# Substitutions in a minibinder against a bacterial alpha/beta fold hydrolase

The target is a bacterial alpha/beta fold hydrolase.

Target sequence: MHRTPRGHLRAAGGARGHGGSSAPHHGYRYDDHASDVVGLIRGLGLSRPVLLGHSMGGMTAAVVASRGAGVLRGLILVDPTFLSPERQREVRDSDVADQHRQALGSQTSDLVAQARARHPHRSPEIVELQAEARRKTRMSAFDVLTPPNPAYRDVVSAMDVPSLLVMGDKSPVVTLEMATELRSLNPRVRIEQVQDAGHGLPFEQPERLGEVVLSFLRGLS

Starting binder: MRRPGSFRLRLDLDEDVDLIIVFSSRSAPRAEVEVRRPGERRRVVRVDFPSGSYRIAVVRLRRR

The two are predicted to dock like this:
Amino acid sequence: MHRTPRGHLRAAGGARGHGGSSAPHHGYRYDDHASDVVGLIRGLGLSRPVLLGHSMGGMTAAVVASRGAGVLRGLILVDPTFLSPERQREVRDSDVADQHRQALGSQTSDLVAQARARHPHRSPEIVELQAEARRKTRMSAFDVLTPPNPAYRDVVSAMDVPSLLVMGDKSPVVTLEMATELRSLNPRVRIEQVQDAGHGLPFEQPERLGEVVLSFLRGLS
Amino acid sequence: MRRPGSFRLRLDLDEDVDLIIVFSSRSAPRAEVEVRRPGERRRVVRVDFPSGSYRIAVVRLRRR
Repeated sequence: MHRTPRGHLRAAGGARGHGGSSAPHHGYRYDDHASDVVGLIRGLGLSRPVLLGHSMGGMTAAVVASRGAGVLRGLILVDPTFLSPERQREVRDSDVADQHRQALGSQTSDLVAQARARHPHRSPEIVELQAEARRKTRMSAFDVLTPPNPAYRDVVSAMDVPSLLVMGDKSPVVTLEMATELRSLNPRVRIEQVQDAGHGLPFEQPERLGEVVLSFLRGLS
Repeated sequence: MRRPGSFRLRLDLDEDVDLIIVFSSRSAPRAEVEVRRPGERRRVVRVDFPSGSYRIAVVRLRRR
């Protein structure tokens, strides 16, 4: 016997508006990813977990923390991808999504060759693993690169939890100027810079990351 | 041996904590959280991510 799903109905007038559906129907924006994290916390019955986010996961984690209500015990942002409106427009106008669409049609060996040409100093093992991850990444992962996105200054200002920002000294993503601004926006944000690290900080300096994270965790109540 | 390209975090924990790690699958296909508690053997929580946009690792660290 066929079971009936709960979400089987749409509004009676919905069919009349279908001619205007040229915009993308589905995508995961930062607010959607944040809602998934909150849903996971509640579904598992976690009691005020510590949330750590890296890169785009850092922006997601910051959005969760900005929602308040004591959901988290602490927040750790590892080189989060905070983009100004100007940088968001630059990324939107870039060919990043088109490059990924092409990558899905390419062999992994071709992607490795491209990455080595663009990043001649990156470790061969890292290049290969990241090419494999790129091949496995769905196009919807790039929805967060298309505006509108939450304004990171507003998100950081609204974060209501002890927070650690870990940045690499060589990161082009989180600069010292940005980190200084973020601390002024939210005095609960503690800044830690890790030497000899870029945006790939968790791969490049895992021992130092562990040390600063542990120090932060020990300071939580 | 270490796995290149894994998100790695090494913690010498002496308390209970629920840690949620969120990261982009573009740059980190795997996560390893190495935990050592006083008087205990080192433990590695490994999470492999076959596909998707983001990955979420839940590390529940409890004394028994």

Nothing here is measured: every structure and outcome is a computed prediction.

## Trial 1: Ser6 to Val and Ile56 to Val

Are these substitutions favourable for binding?

Result: They are predicted to be neutral. In a binder loop, Ser6 grazes target Pro202 and Phe203, while Val6 grazes only Phe203. On strand 5, the shorter Val56 loosens the contact with target Leu40. The starting binder remains the parent sequence.

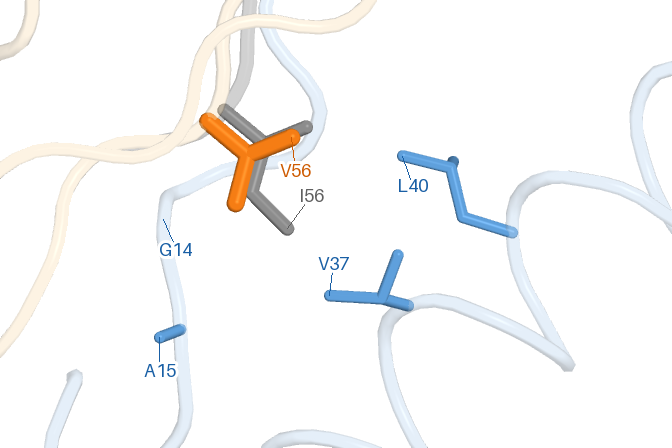
Ile56 to Val near target Val37 and Leu40, with the old side chain gray, the new one orange and target residues blue. Each close-up shows one of several predicted models, with close polar atoms joined by dashes; the discussion ignores those that don't recur across predictions.

## Trial 2: Gly5 to Gln and Arg8 to Val

Does this pair make a weaker binder?

Result: Not weaker, just equivalent in the prediction. Gln5 firms up a faint loop contact with target Phe203, and Val8 rests on target Pro206 as arginine does, while binder Ile21 loses target Leu52. Neither substitution is kept.

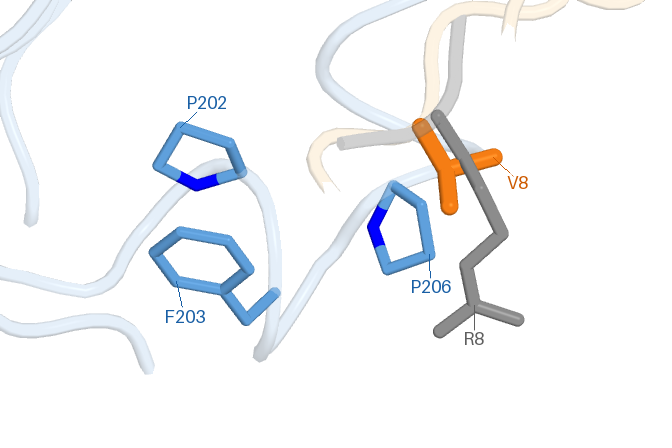
Arg8 to Val beside target Pro202, Phe203 and Pro206.

## Trial 3: Val22 to Ala and Tyr54 to Leu

Would these substitutions be a step backward?

Result: No, a predicted step forward. On strand 2, Ala22 preserves the backbone hydrogen bonds to target Leu52 and His54. Leu54 gives up tyrosine's hydrogen bond to the target Met56 backbone, but still lies against target His33 and Met56 and adds Thr60. The smaller side chains may let the binder settle better as it repositions. Both enter the parent sequence.

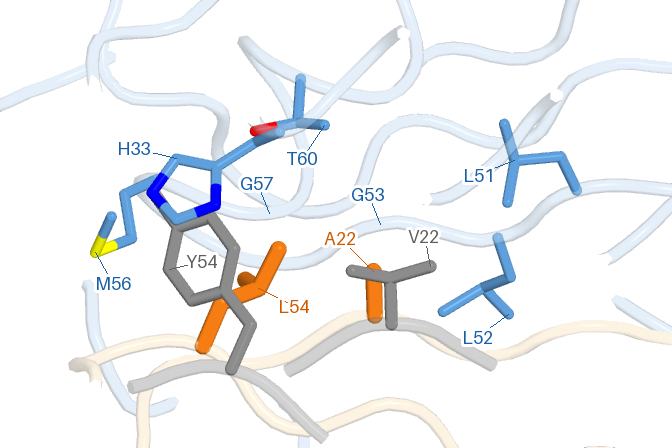
Tyr54 to Leu and Val22 to Ala near target His33, Leu52, Met56, Gly57 and Thr60.

## Trial 4: Ala22 to Gly and Leu54 to Phe

Is this pair harmful or helpful to the complex?

Result: It is predicted to be very harmful. Gly22 retains the backbone bonds but loses target Gly57. Phe54 trades target His33 and Met56 for Val37 and Gly57 as the binder moves. A more flexible strand or an ill-fitting ring could be responsible. The parent sequence stands.

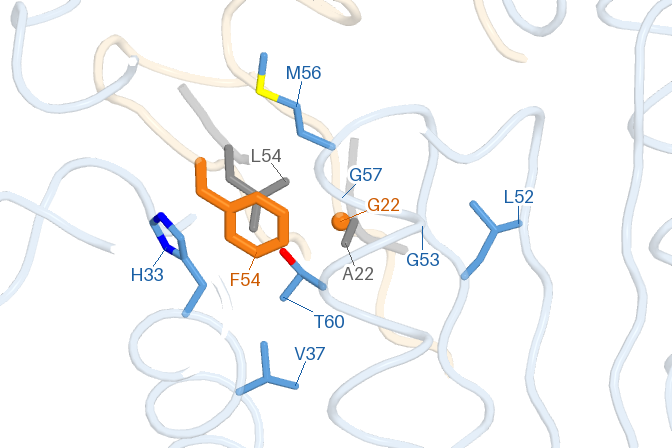
Leu54 to Phe and Ala22 to Gly near target His33, Val37, Met56, Gly57 and Thr60.

## Trial 5: Asp18 to Ile and Ser24 to Trp

Would this variant outcompete the parent sequence?

Result: No, it is expected to lose by a wide margin. On strand 2, Ile18 still meets target Leu46 and Pro49, but lacks aspartate's hydrogen bond to the target Ser47 backbone. Trp24 adds target Phe142 to serine's contact with Met56, though its bulk may force the accompanying change in pose. Both are dropped.

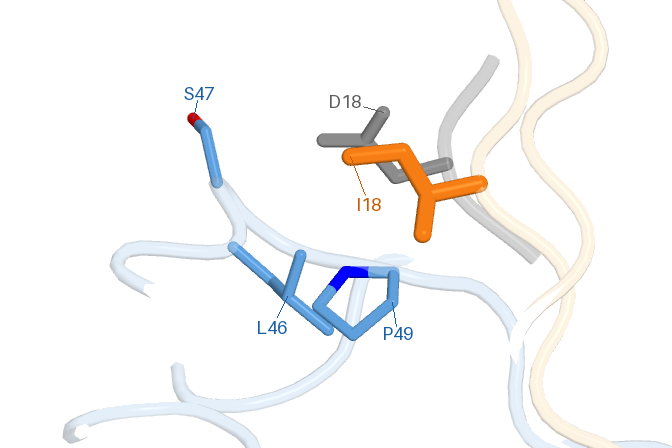
Asp18 to Ile beside target Leu46, Ser47 and Pro49.

## Trial 6: Glu15 to Tyr and Arg46 to Tyr

Do these substitutions favour binding?

Result: No, the prediction is unfavourable. Tyr15 replaces a loop salt bridge to target Arg73 with contacts to Arg73 and Leu217, including a hydrogen bond to the latter's backbone. Tyr46 newly reaches target His8. These gains may not repay the lost charge pair, and neither is kept.

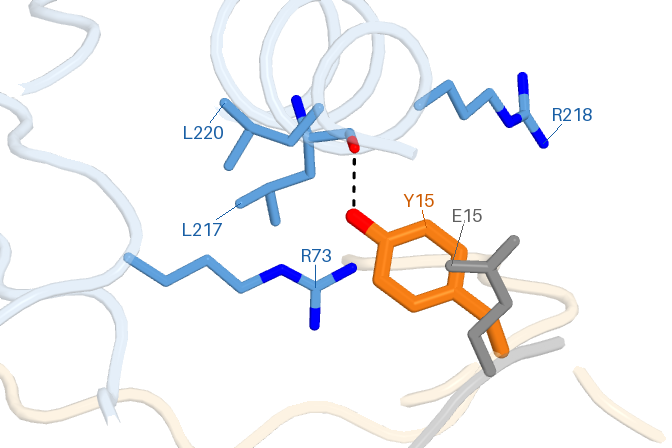
Glu15 to Tyr near target Arg73, Leu217 and Arg218.

## Trial 7: Ser6 to Val and Ser51 to Asp

Is the binder weaker with this pair?

Result: It is stronger, in fact, as modelled. Val6 now makes a hydrophobic contact with target Ile126. Where Ser51 has no lasting partner, Asp51 meets target Tyr28 and Ala141 and forms a backbone hydrogen bond with Arg138. Anchoring two loops plausibly helps, although neither substitution is tested alone. Both join the parent sequence.

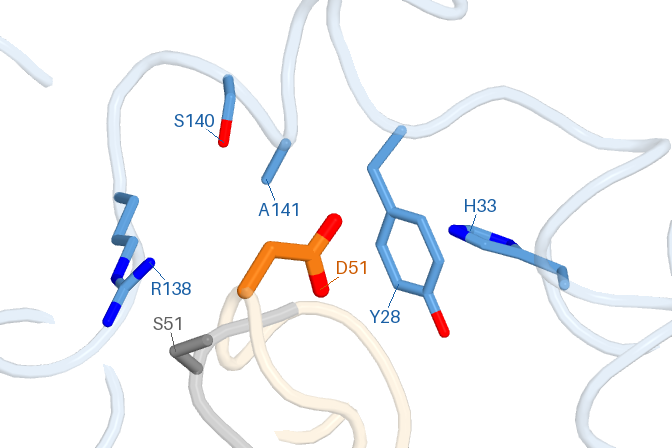
Ser51 to Asp near target Tyr28, Arg138 and Ala141, with the old binder laid onto the new pose.

## Trial 8: Glu15 to Gly and Ser27 to Met

Would this pair set the binder back?

Result: Yes, predicted binding worsens. Gly15 forfeits the salt bridge to target Arg73, while Met27 lies against target Phe203 just as serine does. The binder also moves, and its Phe49 leaves target His33 and Asp36. The missing salt bridge may again matter. The parent sequence is unchanged.

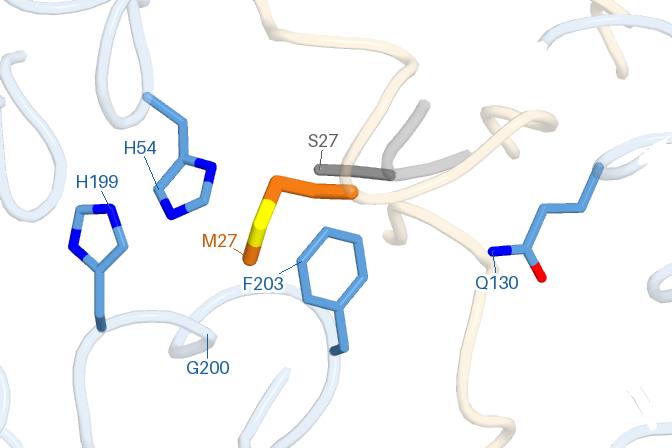
Ser27 to Met near target His54, Gln130 and Phe203.

## Trial 9: Glu15 to Tyr and Asp18 to Ile

Do these substitutions harm or help the complex?

Result: They harm it greatly in the prediction. Tyr15 abandons target Arg73 for Leu217 and Arg218. Ile18 keeps aspartate's contacts, but the binder slides and its Val58 and Arg60 lose target Leu46. Both variants carrying Ile18 fare very poorly, which casts suspicion on it without isolating it. Neither substitution is retained.

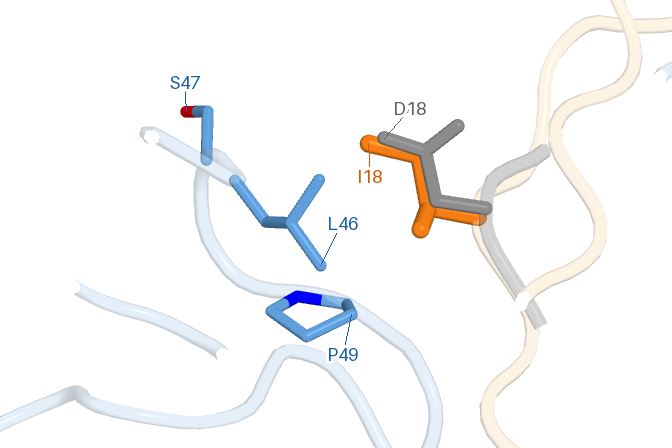
Asp18 to Ile next to target Leu46, Ser47 and Pro49.

## Trial 10: Leu13 to Gly and Ser25 to Gly

Would this variant beat the parent sequence for the target?

Result: No, it is predicted to lose. Gly13 removes strand 1's hydrophobic contact with target Leu214 and Leu217, while Gly25, like serine, only skims target Ala133 and Thr137. Two glycines may also loosen the fold, and binder Val6 and Phe7 shed contacts in the altered pose. Both are discarded.

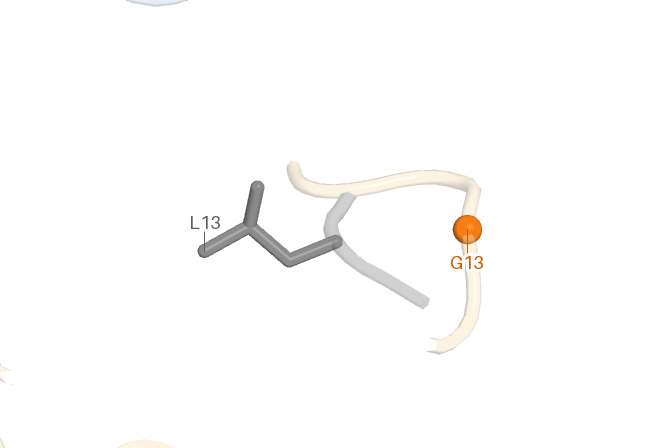
Leu13 to Gly, with the old binder laid onto the new pose and no target residue close enough to draw.

## Trial 11: Leu9 to Tyr and Asp48 to Tyr

Is this a favourable pair for binding?

Result: No, it is computed to be highly unfavourable. Binder Tyr9 keeps leucine's contact with target Leu209, but may be too large or polar for that hydrophobic surface. On strand 4, Tyr48 loses the backbone hydrogen bond that Asp48 makes with target Leu9. The parent sequence stays.

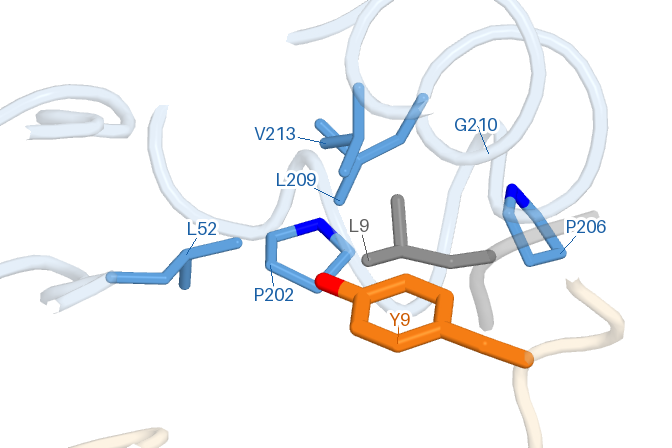
Leu9 to Tyr near target Pro206, Leu209 and Val213.

## Trial 12: Phe7 to Leu and Arg26 to Pro

Do these substitutions weaken the binder?

Result: Yes, it is predicted to be much weaker. Phe7 spans target Leu52, His54, Pro202, Phe203 and Leu209, whereas Leu7 reaches only Pro202 and Leu209. Pro26 removes a positive charge near target Arg134, but scarcely meets Gln130 and constrains the loop. An underfilled hydrophobic site could outweigh any electrostatic relief. Neither is kept.

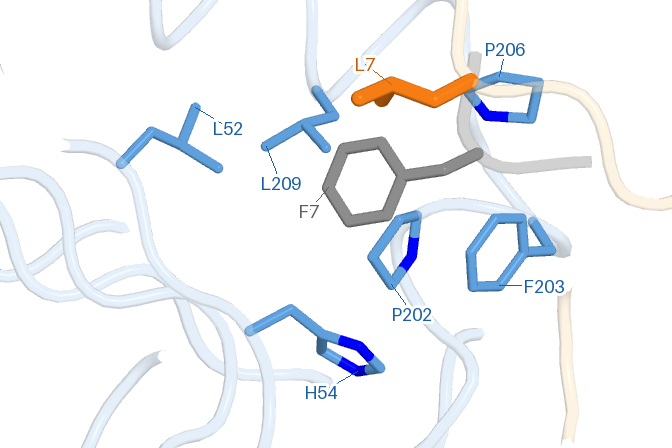
Phe7 to Leu among target Leu52, His54, Pro202, Phe203 and Leu209.

## Trial 13: Gly5 to Tyr and Ser25 to Met

Is this pair a step backward?

Result: Yes, predicted binding worsens sharply. Tyr5 turns glycine's glancing contacts with target Arg122 and Ile126 into firm ones, with a hydrogen bond to Arg122. Met25 brushes target Ala133 but no longer Thr137. These contacts do not explain the decline. Both are dropped.

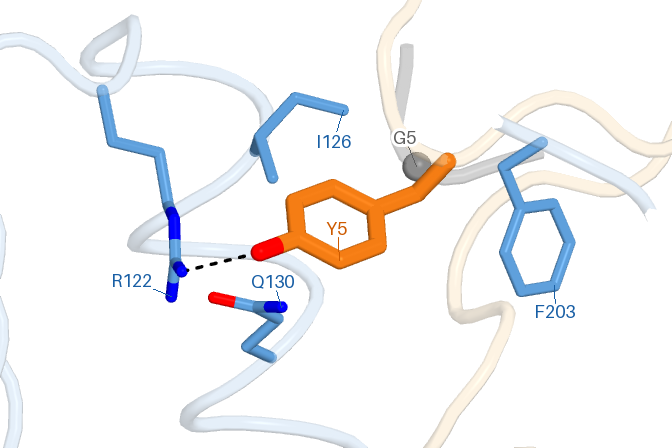
Gly5 to Tyr near target Arg122, Ile126 and Phe203.

## Trial 14: Leu13 to Phe and Val45 to Ala

Are these substitutions harmful or helpful?

Result: Harmful, according to the prediction. Phe13 keeps target Leu214 and Leu217 and adds Arg218, but nearby binder Glu15 loses its salt bridge to target Arg73. On strand 4, the shorter Ala45 no longer reaches target Pro5. Either loss could contribute, and the parent sequence stands.

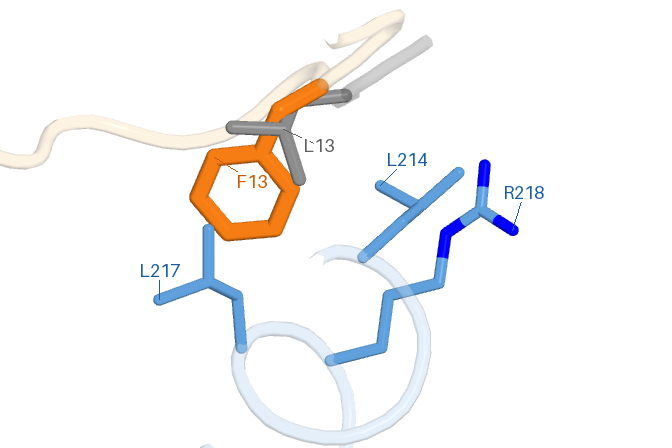
Leu13 to Phe beside target Leu214, Leu217 and Arg218.

## Trial 15: Ser53 to Leu and Ile56 to Val

Would this variant outcompete the parent sequence?

Result: Yes, it is expected to win. Loop residue Ser53 meets only target Ala141, while Leu53 also reaches Met56 and Phe142. Val56 eases off target Leu40. As the binder resettles, its Leu11 gains target Val213 and its Leu13 loses target Leu214 and Leu217. Better hydrophobic burial is a plausible reason, though neither substitution is isolated. Both enter the parent sequence.

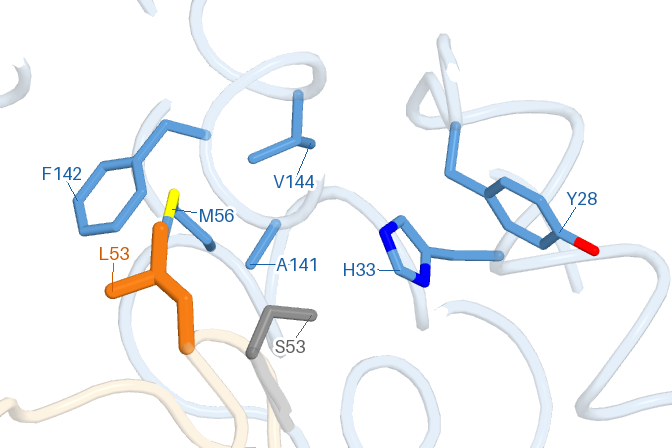
Ser53 to Leu near target Met56, Ala141 and Phe142.

## Trial 16: Arg26 to Leu and Pro50 to Gly

Does this pair favour binding?

Result: No, the prediction is strongly unfavourable. Leu26 loses arginine's backbone hydrogen bond to target Gln130 and only grazes Arg134. Gly50 gives up proline's light contacts with target Glu132, Ala133 and Lys136. The binder moves, perhaps because both loops are less firmly held. Neither substitution is kept.

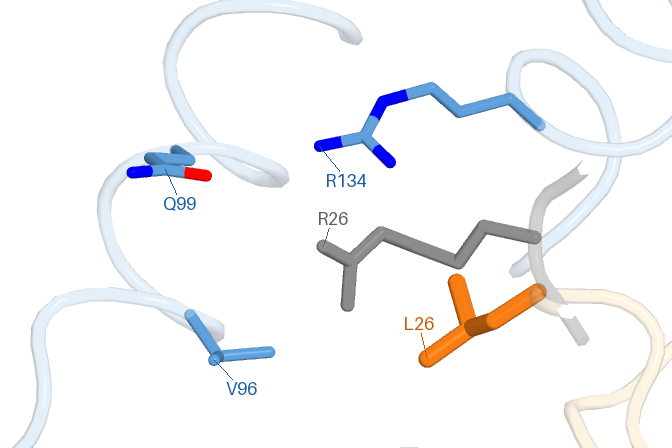
Arg26 to Leu near target Val96, Gln99 and Arg134.

## Trial 17: Phe7 to Tyr and Asp12 to Asn

Do these substitutions make a weaker binder?

Result: Yes, a far weaker one as modelled. Tyr7 keeps target Pro202 and Phe203 and adds His54, but brings a hydroxyl into a largely hydrophobic site. Asn12 loses aspartate's backbone hydrogen bond to target Arg218, along with its negative charge. Either could be costly, and both are dropped.

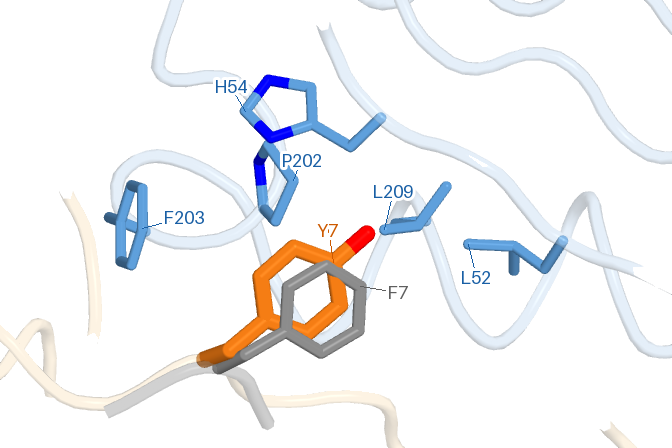
Phe7 to Tyr near target His54, Pro202 and Phe203.

## The final design

The best design comes from trial 15 and carries Val6, Ala22, Asp51, Leu53, Leu54 and Val56. It is predicted to bind far better than the starting binder, with a confidently modelled interface.

Final binder: MRRPGVFRLRLDLDEDVDLIIAFSSRSAPRAEVEVRRPGERRRVVRVDFPDGLLRVAVVRLRRR

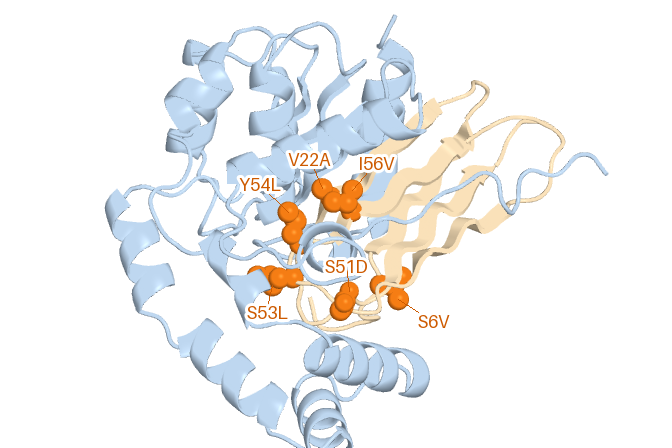
The final complex, with the target pale blue, the binder pale orange and side chains that differ from the start as orange spheres.

## What this target wants from a binder

The predictions favour a strand, binder residues 18 to 22, whose backbone pairs with target Val50, Leu52 and His54, with hydrophobic Leu19 and Ile20 and a small Ala22. On strand 1, they favour phenylalanine at 7 against target Pro202 and Phe203, and leucines at 9 and 11 along target Leu209, Val213 and Leu214. Aliphatic loop residues complete the hydrophobic surface: binder Val6 against target Ile126, and binder Leu53 and Leu54 around target Met56.

Among polar residues, the predictions favour binder Glu15 opposite target Arg73, aspartates at binder positions 12, 18 and 51, and binder Arg26, whose backbone bonds to target Gln130.

Because substitutions come in pairs, what to avoid is less certain. Predicted binding falls in variants with glycine at binder positions 13, 15, 22, 25 or 50, isoleucine at 18, a replacement for Phe7 or Arg26, or a new aromatic ring, even when that ring adds contacts.